Mutations in a nanobody directed against a Dyadobacter HTH luxR-type domain-containing protein

Target, a Dyadobacter HTH luxR-type domain-containing protein: MSENSLLTFLDNNNSWQDLAQLLRLTKREWEVVVLLSRGLGTSDIATIICVEPKSVDNYRCKIAGKLKLKGRNKLFFYCLYNRDMLEQIYRQLLSI

Starting nanobody (VHH): QVQLQQSGGGLVQAGGSLRLSCAASGRSGSIFYFGWFRQAPGKEREFVGGIFISPGSTTYADSVRGRFTISRDDAKATVYLQMNSLKPEDTAVYYCATIIVRKYRNGYEFKIIWGQGTQVTVSS

Modelled complex:
């Protein structure tokens, strides 16, 4: 029996792509992801979460690495395209 | 420490109905997702349907869509599979599985837990 049969199903049906990778994001990384999904850029995010813009750039790099997204703005468009899914996951993680 | 206890299987004639239950017990984190799978003799385990706990959205395999319905009771941490209009080809061992998530340091961790399986036999 495959150890990851449920996750494989979710990936194959595009219901919740890359769920295993998304569940490995830290709380700070999730804050950045959700704000990106709402269309905010680095400077606006930095203001909202009270860090330097450089720190947001570092978070974006780490997130992109975890999600295996390479290329300029690939993370931003991924977050925009998947906003509903990402917000649903985030709301459930916050309720923990 | 989380365990899934399945119940509700059995023998039924074609056209009949059964309701399967999958109850989570123990403490380890928050239940994120329940999935139902089945495995007929000599075949690979296949997806039947599943539910994300928030917002409660469900997905079904084409072979069961319209006949099977997933519901839940959050107070009991239990998910149900209502199987209507059963056919002999629905005969299988049915498994539930869940994704459990918990806080860990500055992020999250998760694990997948499988239930023990319950036999469903549909006679013609």
């Amino acid at each position: 029996m495959s150890e990851n049969s449920l996750l494989t199903f979710l990936d194959n049906n595009n219901s919740w792509q890359d769920l295993a990778q998304l569940l490995r994001l830290t709380k700070r990384e999730w804050e950045v992801v959700v704000l990106l999904s709402r269309g905010l850029g680095t400077s606006d995010i930095a203001t909202i979460i009270c860090v330097e813009p450089k720190s947001v750039d570092n978070y974006r790099c780490k997130i992109a690495g975890k999600l295996k997204l390479k290329g300029r703005n690939k993370l931003f468009f991924y977050c925009l395209y998947n906003r509903d899914m990402l917000e649903q996951i985030y709301r459930q993680l916050l309720s923990i | 420490q989380v365990q899934l206890q399945q119940s509700g299987g059995g023998l039924v004639q074609a056209g009949g109905s059964l309701r399967l239950s999958c109850a989570a017990s123990g403490r380890s984190g928050s239940i994120f997702y329940f999935g139902w799978f089945r495995q007929a003799p000599g075949k690979e385990r296949e997806f039947v349907g599943g539910i994300f706990i928030s917002p409660g959205s469900t997905t079904y395999a084409d072979s069961v869509r319209g006949r099977f319905t997933i519901s839940r009771d959050d107070a009991k941490a239990t998910v149900y599979l209502q199987m209507n209009s059963l056919k002999p080809e629905d005969t299988a061992v049915y498994y539930c599985a869940t994704i459990i998530v918990r806080k860990y340091r500055n992020g999250y961790e998760f694990k997948i837990i499988w239930g023990q399986g319950t036999q469903v036999t549909v006679s013609s």

All structures and binding effects reported here were predicted rather than measured. Each chain is numbered sequentially.

1. Applied to the starting nanobody, the first baseline, S to D at position 54, N to G at 106 and F to W at 110 were predicted to disfavor binding strongly. Binder S54 had hydrogen-bonded to target Q92, N106 had paired backbones with target K27, and F110 had rested on target L7, A20 and L23. The mutant could not be placed reliably, leaving the cause unresolved. The baseline was kept.

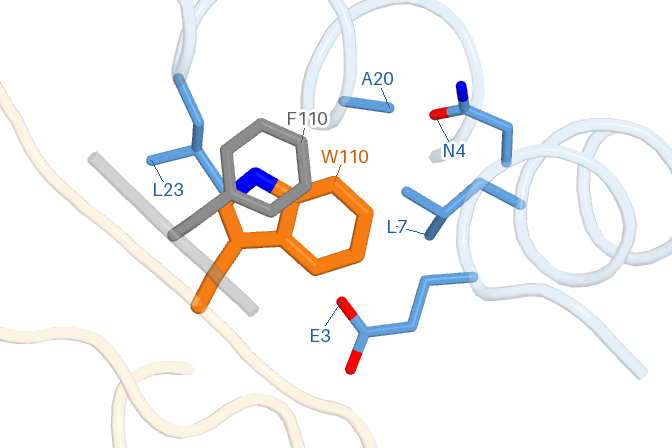
Binder F to W at position 110, with the old side chain gray, the new one orange, and target residues including L7, A20 and L23 blue. Dashes in these pictures mark polar contacts in a single prediction; the discussion ignores those that don't recur across predictions.

2. According to the model, S to K at position 30, I to V at 99 and G to A at 107 likely diminished binding greatly. Binder S30 had lain against target I96, while I99 and G107 only grazed the target. No dependable pose emerged to explain the decline, and the mutations were dropped.

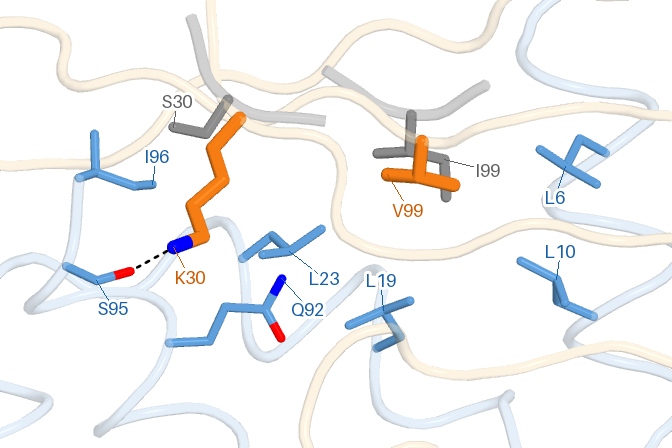
Binder I to V at position 99 and S to K at 30, with target residues including L19, L23 and I96.

3. With F to Y at position 32, the binder plausibly bound about as well as the baseline in the model. Binder F32 had contacted target I89 and Q92, whereas Y32 met target L7 and W16 in a different pose. One added hydroxyl thus accompanied a new arrangement without a predicted advantage, and F32 stayed.

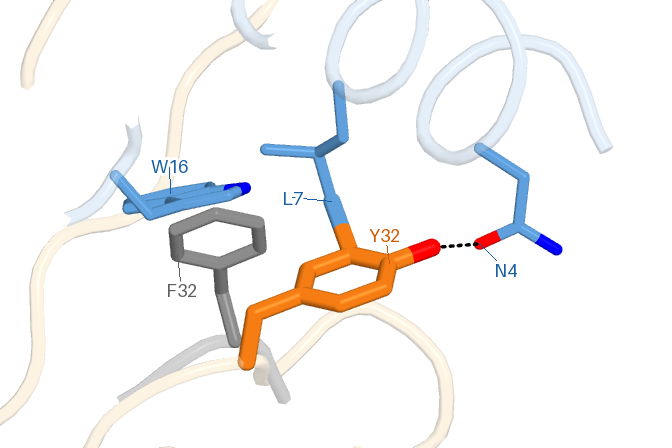
Binder F to Y at position 32, with the old binder overlaid on the new pose, beside target N4, L7 and W16.

4. Here S to R at position 30, V to P at 101 and F to L at 110 sharply lowered predicted binding. Binder S30 and V101 had both contacted target I96, and V101 and F110 had shared target L23. Proline may have distorted CDR3, but without a trustworthy pose no single mutation could be blamed. None was retained.

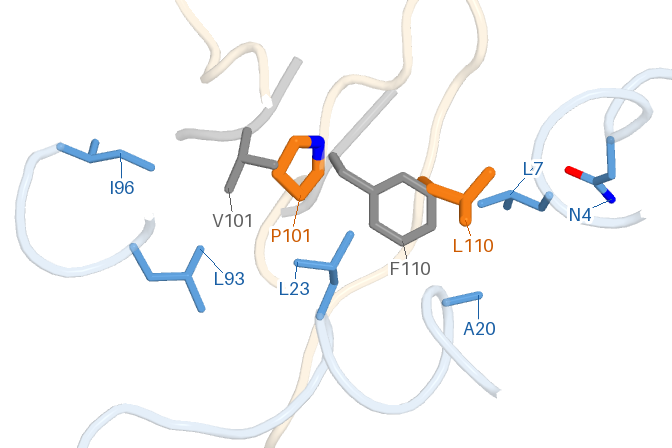
Binder F to L at position 110 and V to P at 101, overlaid on the earlier pose, with target residues including L7, L23 and I96.

5. The prediction for K to S at position 103 was affinity-enhancing. Binder K103, in CDR3, had hydrogen-bonded to the backbone of target I96. S103 still lay against I96 but bonded to target K27, and binder Y104 gained a backbone hydrogen bond to K27 as well. A small, uncharged hydroxyl probably suited the neighborhood of this lysine better than a second positive charge. This design became the baseline.

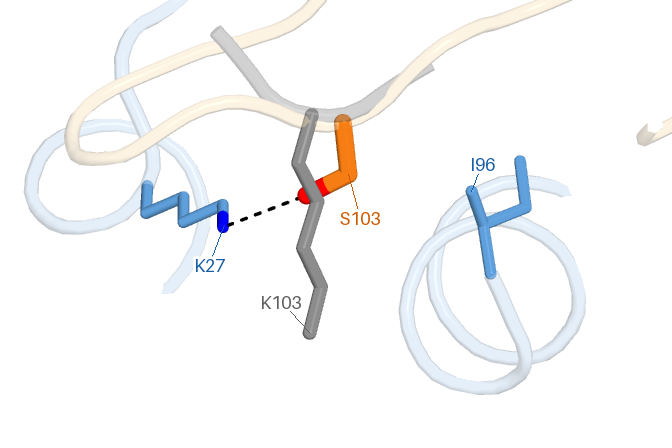
Binder K to S at position 103, beside target K27 and I96.

6. The mutant with F to N at position 32, Y to M at 33 and I to L at 53 was expected to bind far less avidly than the baseline. Binder F32 had covered target I89, Q92 and L93, but N32 only brushed Q92. The pose shifted: binder M33 reached target W16, L53 made no lasting contact, and framework F37 moved from target L6 and F9 to W16. Losing a ring from a largely nonpolar patch may have contributed. The baseline stood.

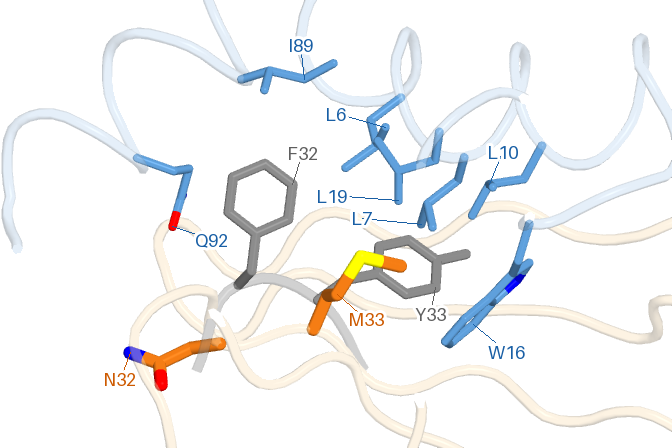
Binder F to N at position 32 and Y to M at 33, with target residues including W16, I89 and Q92.

7. Applied to the baseline, N to T at position 106, G to T at 107 and I to E at 112 favored binding in the model. Binder T106 preserved the backbone pairing with target K27, and T107 settled against target T26, which glycine had only skimmed. Binder E112 kept the isoleucine's contacts with target L6 and L7 and added hydrogen bonds to their backbone. A carboxylate suits the free amide groups at the start of a helix, although its contribution was not isolated. All three were carried forward.

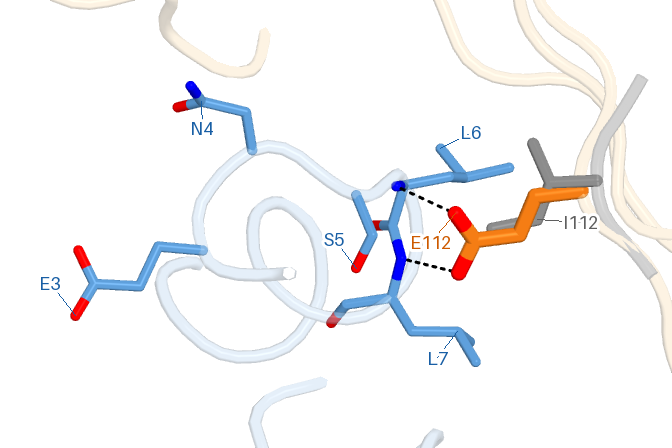
Binder I to E at position 112, with target residues including S5, L6 and L7.

8. By the model's account, T to V at position 59, T to D at 106 and Y to L at 108 likely weakened binding severely. Binder T59 had contacted target W16, T106 had bonded to target K27, and Y108 had spanned target K27, W30 and L93. Leucine may have been too small to replace that ring, but no reliable pose was available to check. The design was discarded.

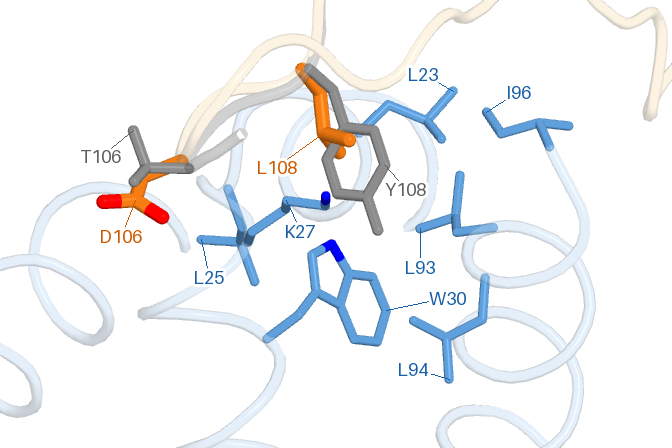
Binder Y to L at position 108 and T to D at 106, with target residues including K27, W30 and L93.

9. With F to L at position 52, S to K at 54 and F to V at 110, the modelled binder plausibly bound better. The pose shifted, taking binder residue 52 from target W16 and I89 to L6, L7 and L10, while K54 preserved the backbone hydrogen bond to target Q92. Binder V110 gave up target L7, stayed on L23 and R24, and gained a backbone hydrogen bond to R24. Binder Y33 and F37 moved onto target W16, though F32 lost its bond to Q92. The smaller side chains may have permitted this reseating. The design became the baseline.

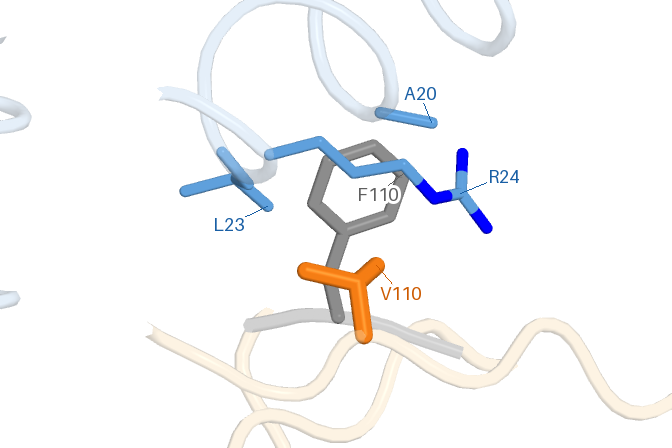
Binder F to V at position 110, with the old binder overlaid on the new pose, beside target A20, L23 and R24.

10. Here S to G at position 30, Y to V at 33 and T to Q at 107 kept predicted binding roughly steady. Binder G30 left target I96, V33 retained target W16 but not L10 or L19, and Q107 only grazed target T26. New contacts, including binder V101 with target L23, may have offset these losses. The baseline was unchanged.

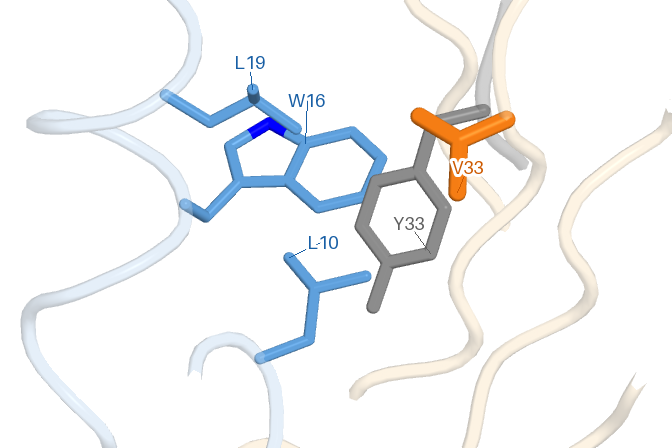
Binder Y to V at position 33, beside target L10, W16 and L19.

11. The prediction for I to A at position 99, I to L at 100 and R to E at 105 was affinity-reducing. Binder I99 had sat against target W16 and L19, whereas A99 merely brushed L6 and L7 in a shifted pose, and binder F37 also left W16. Positions 100 and 105 had little or no contact before or after, so lost nonpolar bulk at 99 seemed the likeliest cause. The mutations were dropped.

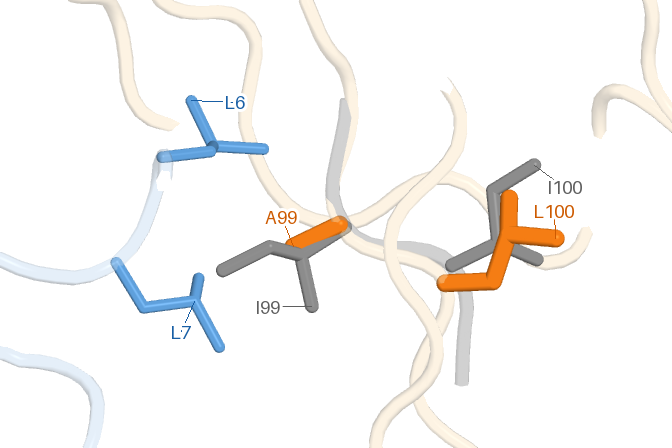
Binder I to A at position 99 and I to L at 100, with the old binder overlaid on the new pose, beside target L6 and L7.

12. The mutant with S to F at position 30, S to R at 57 and V to Q at 110 was expected to bind less avidly than the baseline. The larger binder F30 and R57 found no new partners, remaining on target I96 and L7, respectively. Binder Q110 kept target L23 but lost R24, and the salt bridge from binder E112 to R24 disappeared. Disruption around that arginine offered a possible explanation. The baseline was retained.

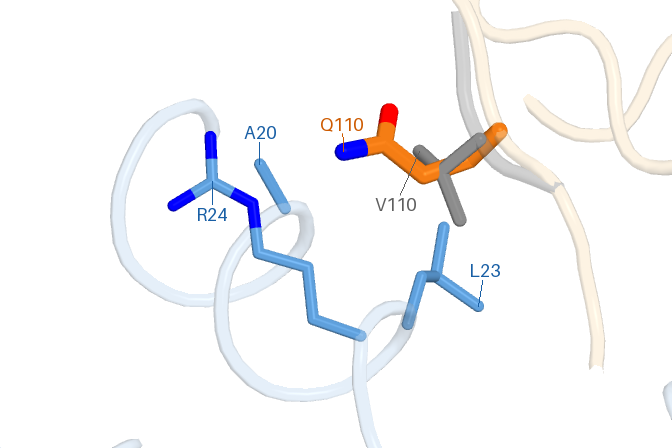
Binder V to Q at position 110, beside target A20, L23 and R24.

13. Applied to the baseline, T to G at position 107 was predicted to be about binding-neutral. Binder residue 107 went from resting on target T26 to skimming T26 and K27, and binder Y108 lost target W30. Both contacts appeared dispensable in this setting. T107 remained.

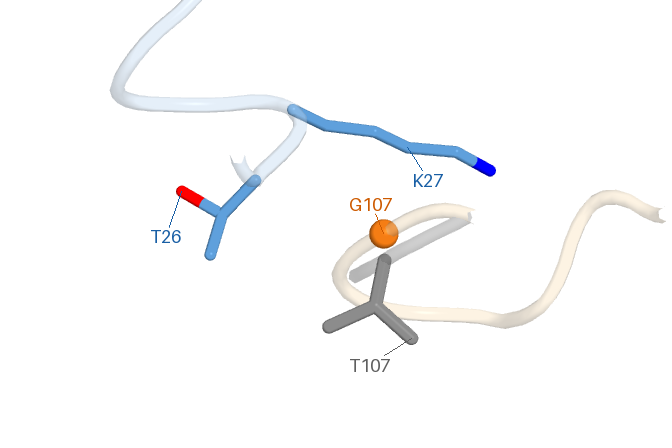
Binder T to G at position 107, beside target T26 and K27.

14. According to the model, F to V at position 34, R to E at 105 and K to E at 111 likely enhanced binding. Contacts did not explain this: binder positions 34 and 111 had no stable partner before or after, and 105 only grazed target K27. A more negative CDR3 might have complemented target R24 and K27, although E105 had also featured in the less favorable design 11. All three entered the baseline.

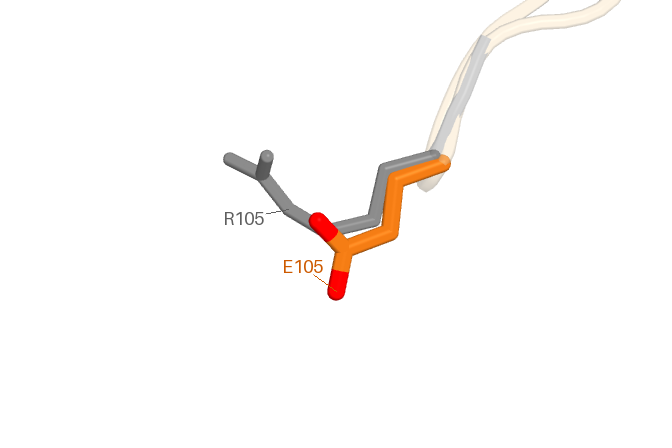
Binder R to E at position 105, with no target residue near enough to be drawn.

15. With S to T at position 28, Y to F at 108 and E to R at 109, the modelled binder plausibly bound about the same. Binder F108 retained target K27, W30 and L93, suggesting that the tyrosine hydroxyl was unnecessary. Positions 28 and 109 stayed off the interface, and binder S30 lost target I96. The baseline was kept.

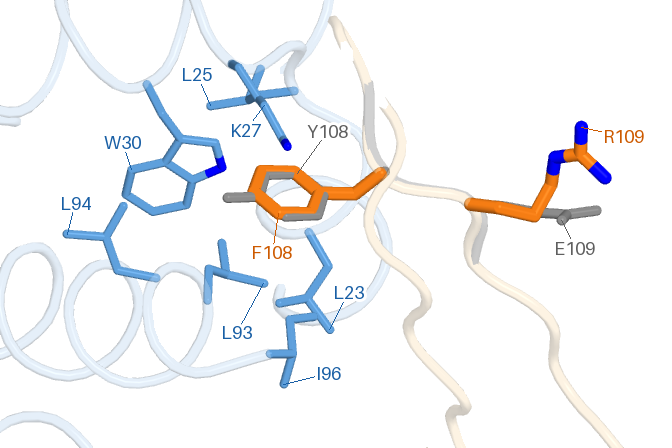
Binder Y to F at position 108 and E to R at 109, with target residues including K27, W30 and L93.

16. Here S to T at position 30, F to W at 32 and Y to W at 33 lowered predicted binding. Binder T30 stayed on target I96. Binder W32 gained target I89 and L93, but both tryptophans lost target L19, and binder E112 lost its salt bridge to target R24. The larger rings may have disturbed the fit. The design was not adopted.

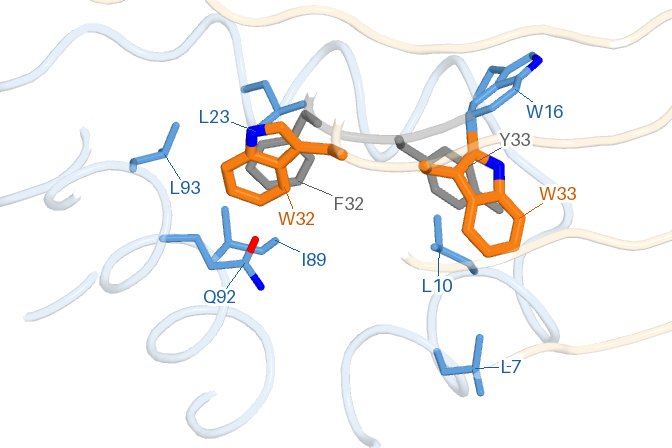
Binder F to W at position 32 and Y to W at 33, with target residues including W16, L23 and Q92.

Design 14, which accumulated the mutations of designs 5, 7, 9 and 14, was the best overall, with a confidently modelled interface and far better predicted binding than the starting nanobody.

Final sequence: QVQLQQSGGGLVQAGGSLRLSCAASGRSGSIFYVGWFRQAPGKEREFVGGILIKPGSTTYADSVRGRFTISRDDAKATVYLQMNSLKPEDTAVYYCATIIVRSYETTYEVEEIWGQGTQVTVSS

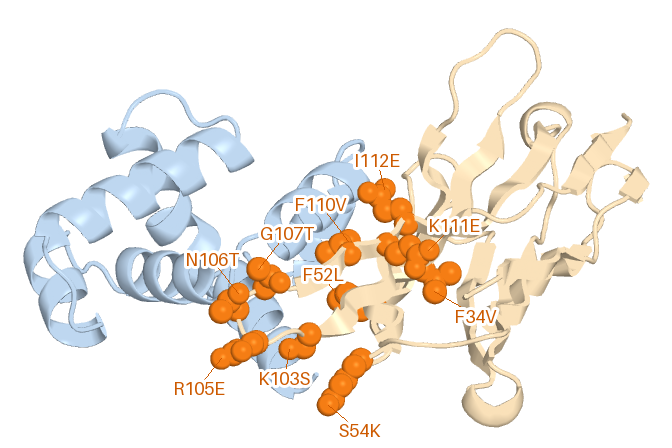
The final complex, with the target pale blue, the binder pale orange and side chains that differ from the start as orange spheres.

The predictions favored nonpolar cover for the target's helices: binder F32 on target L19 and L23, Y33, F37 and I99 around W16, L52 on L6, L7 and L10, and a ring at 108 against K27, W30 and L93. They also favored polar partners for its charges. Binder S103 and the backbones of 104 and 106 engaged target K27, compact V110 and acidic E112 held R24, and T59 and R65 met D11. Of the retained mutations, only serine at 103 was tested alone, while binder position 107 appeared tolerant in the later pose. With the caveat that these changes came in groups, the predictions argued against asparagine at binder position 32, paired tryptophans at 32 and 33, alanine at 99, proline at 101, leucine at 108 and glutamine at 110.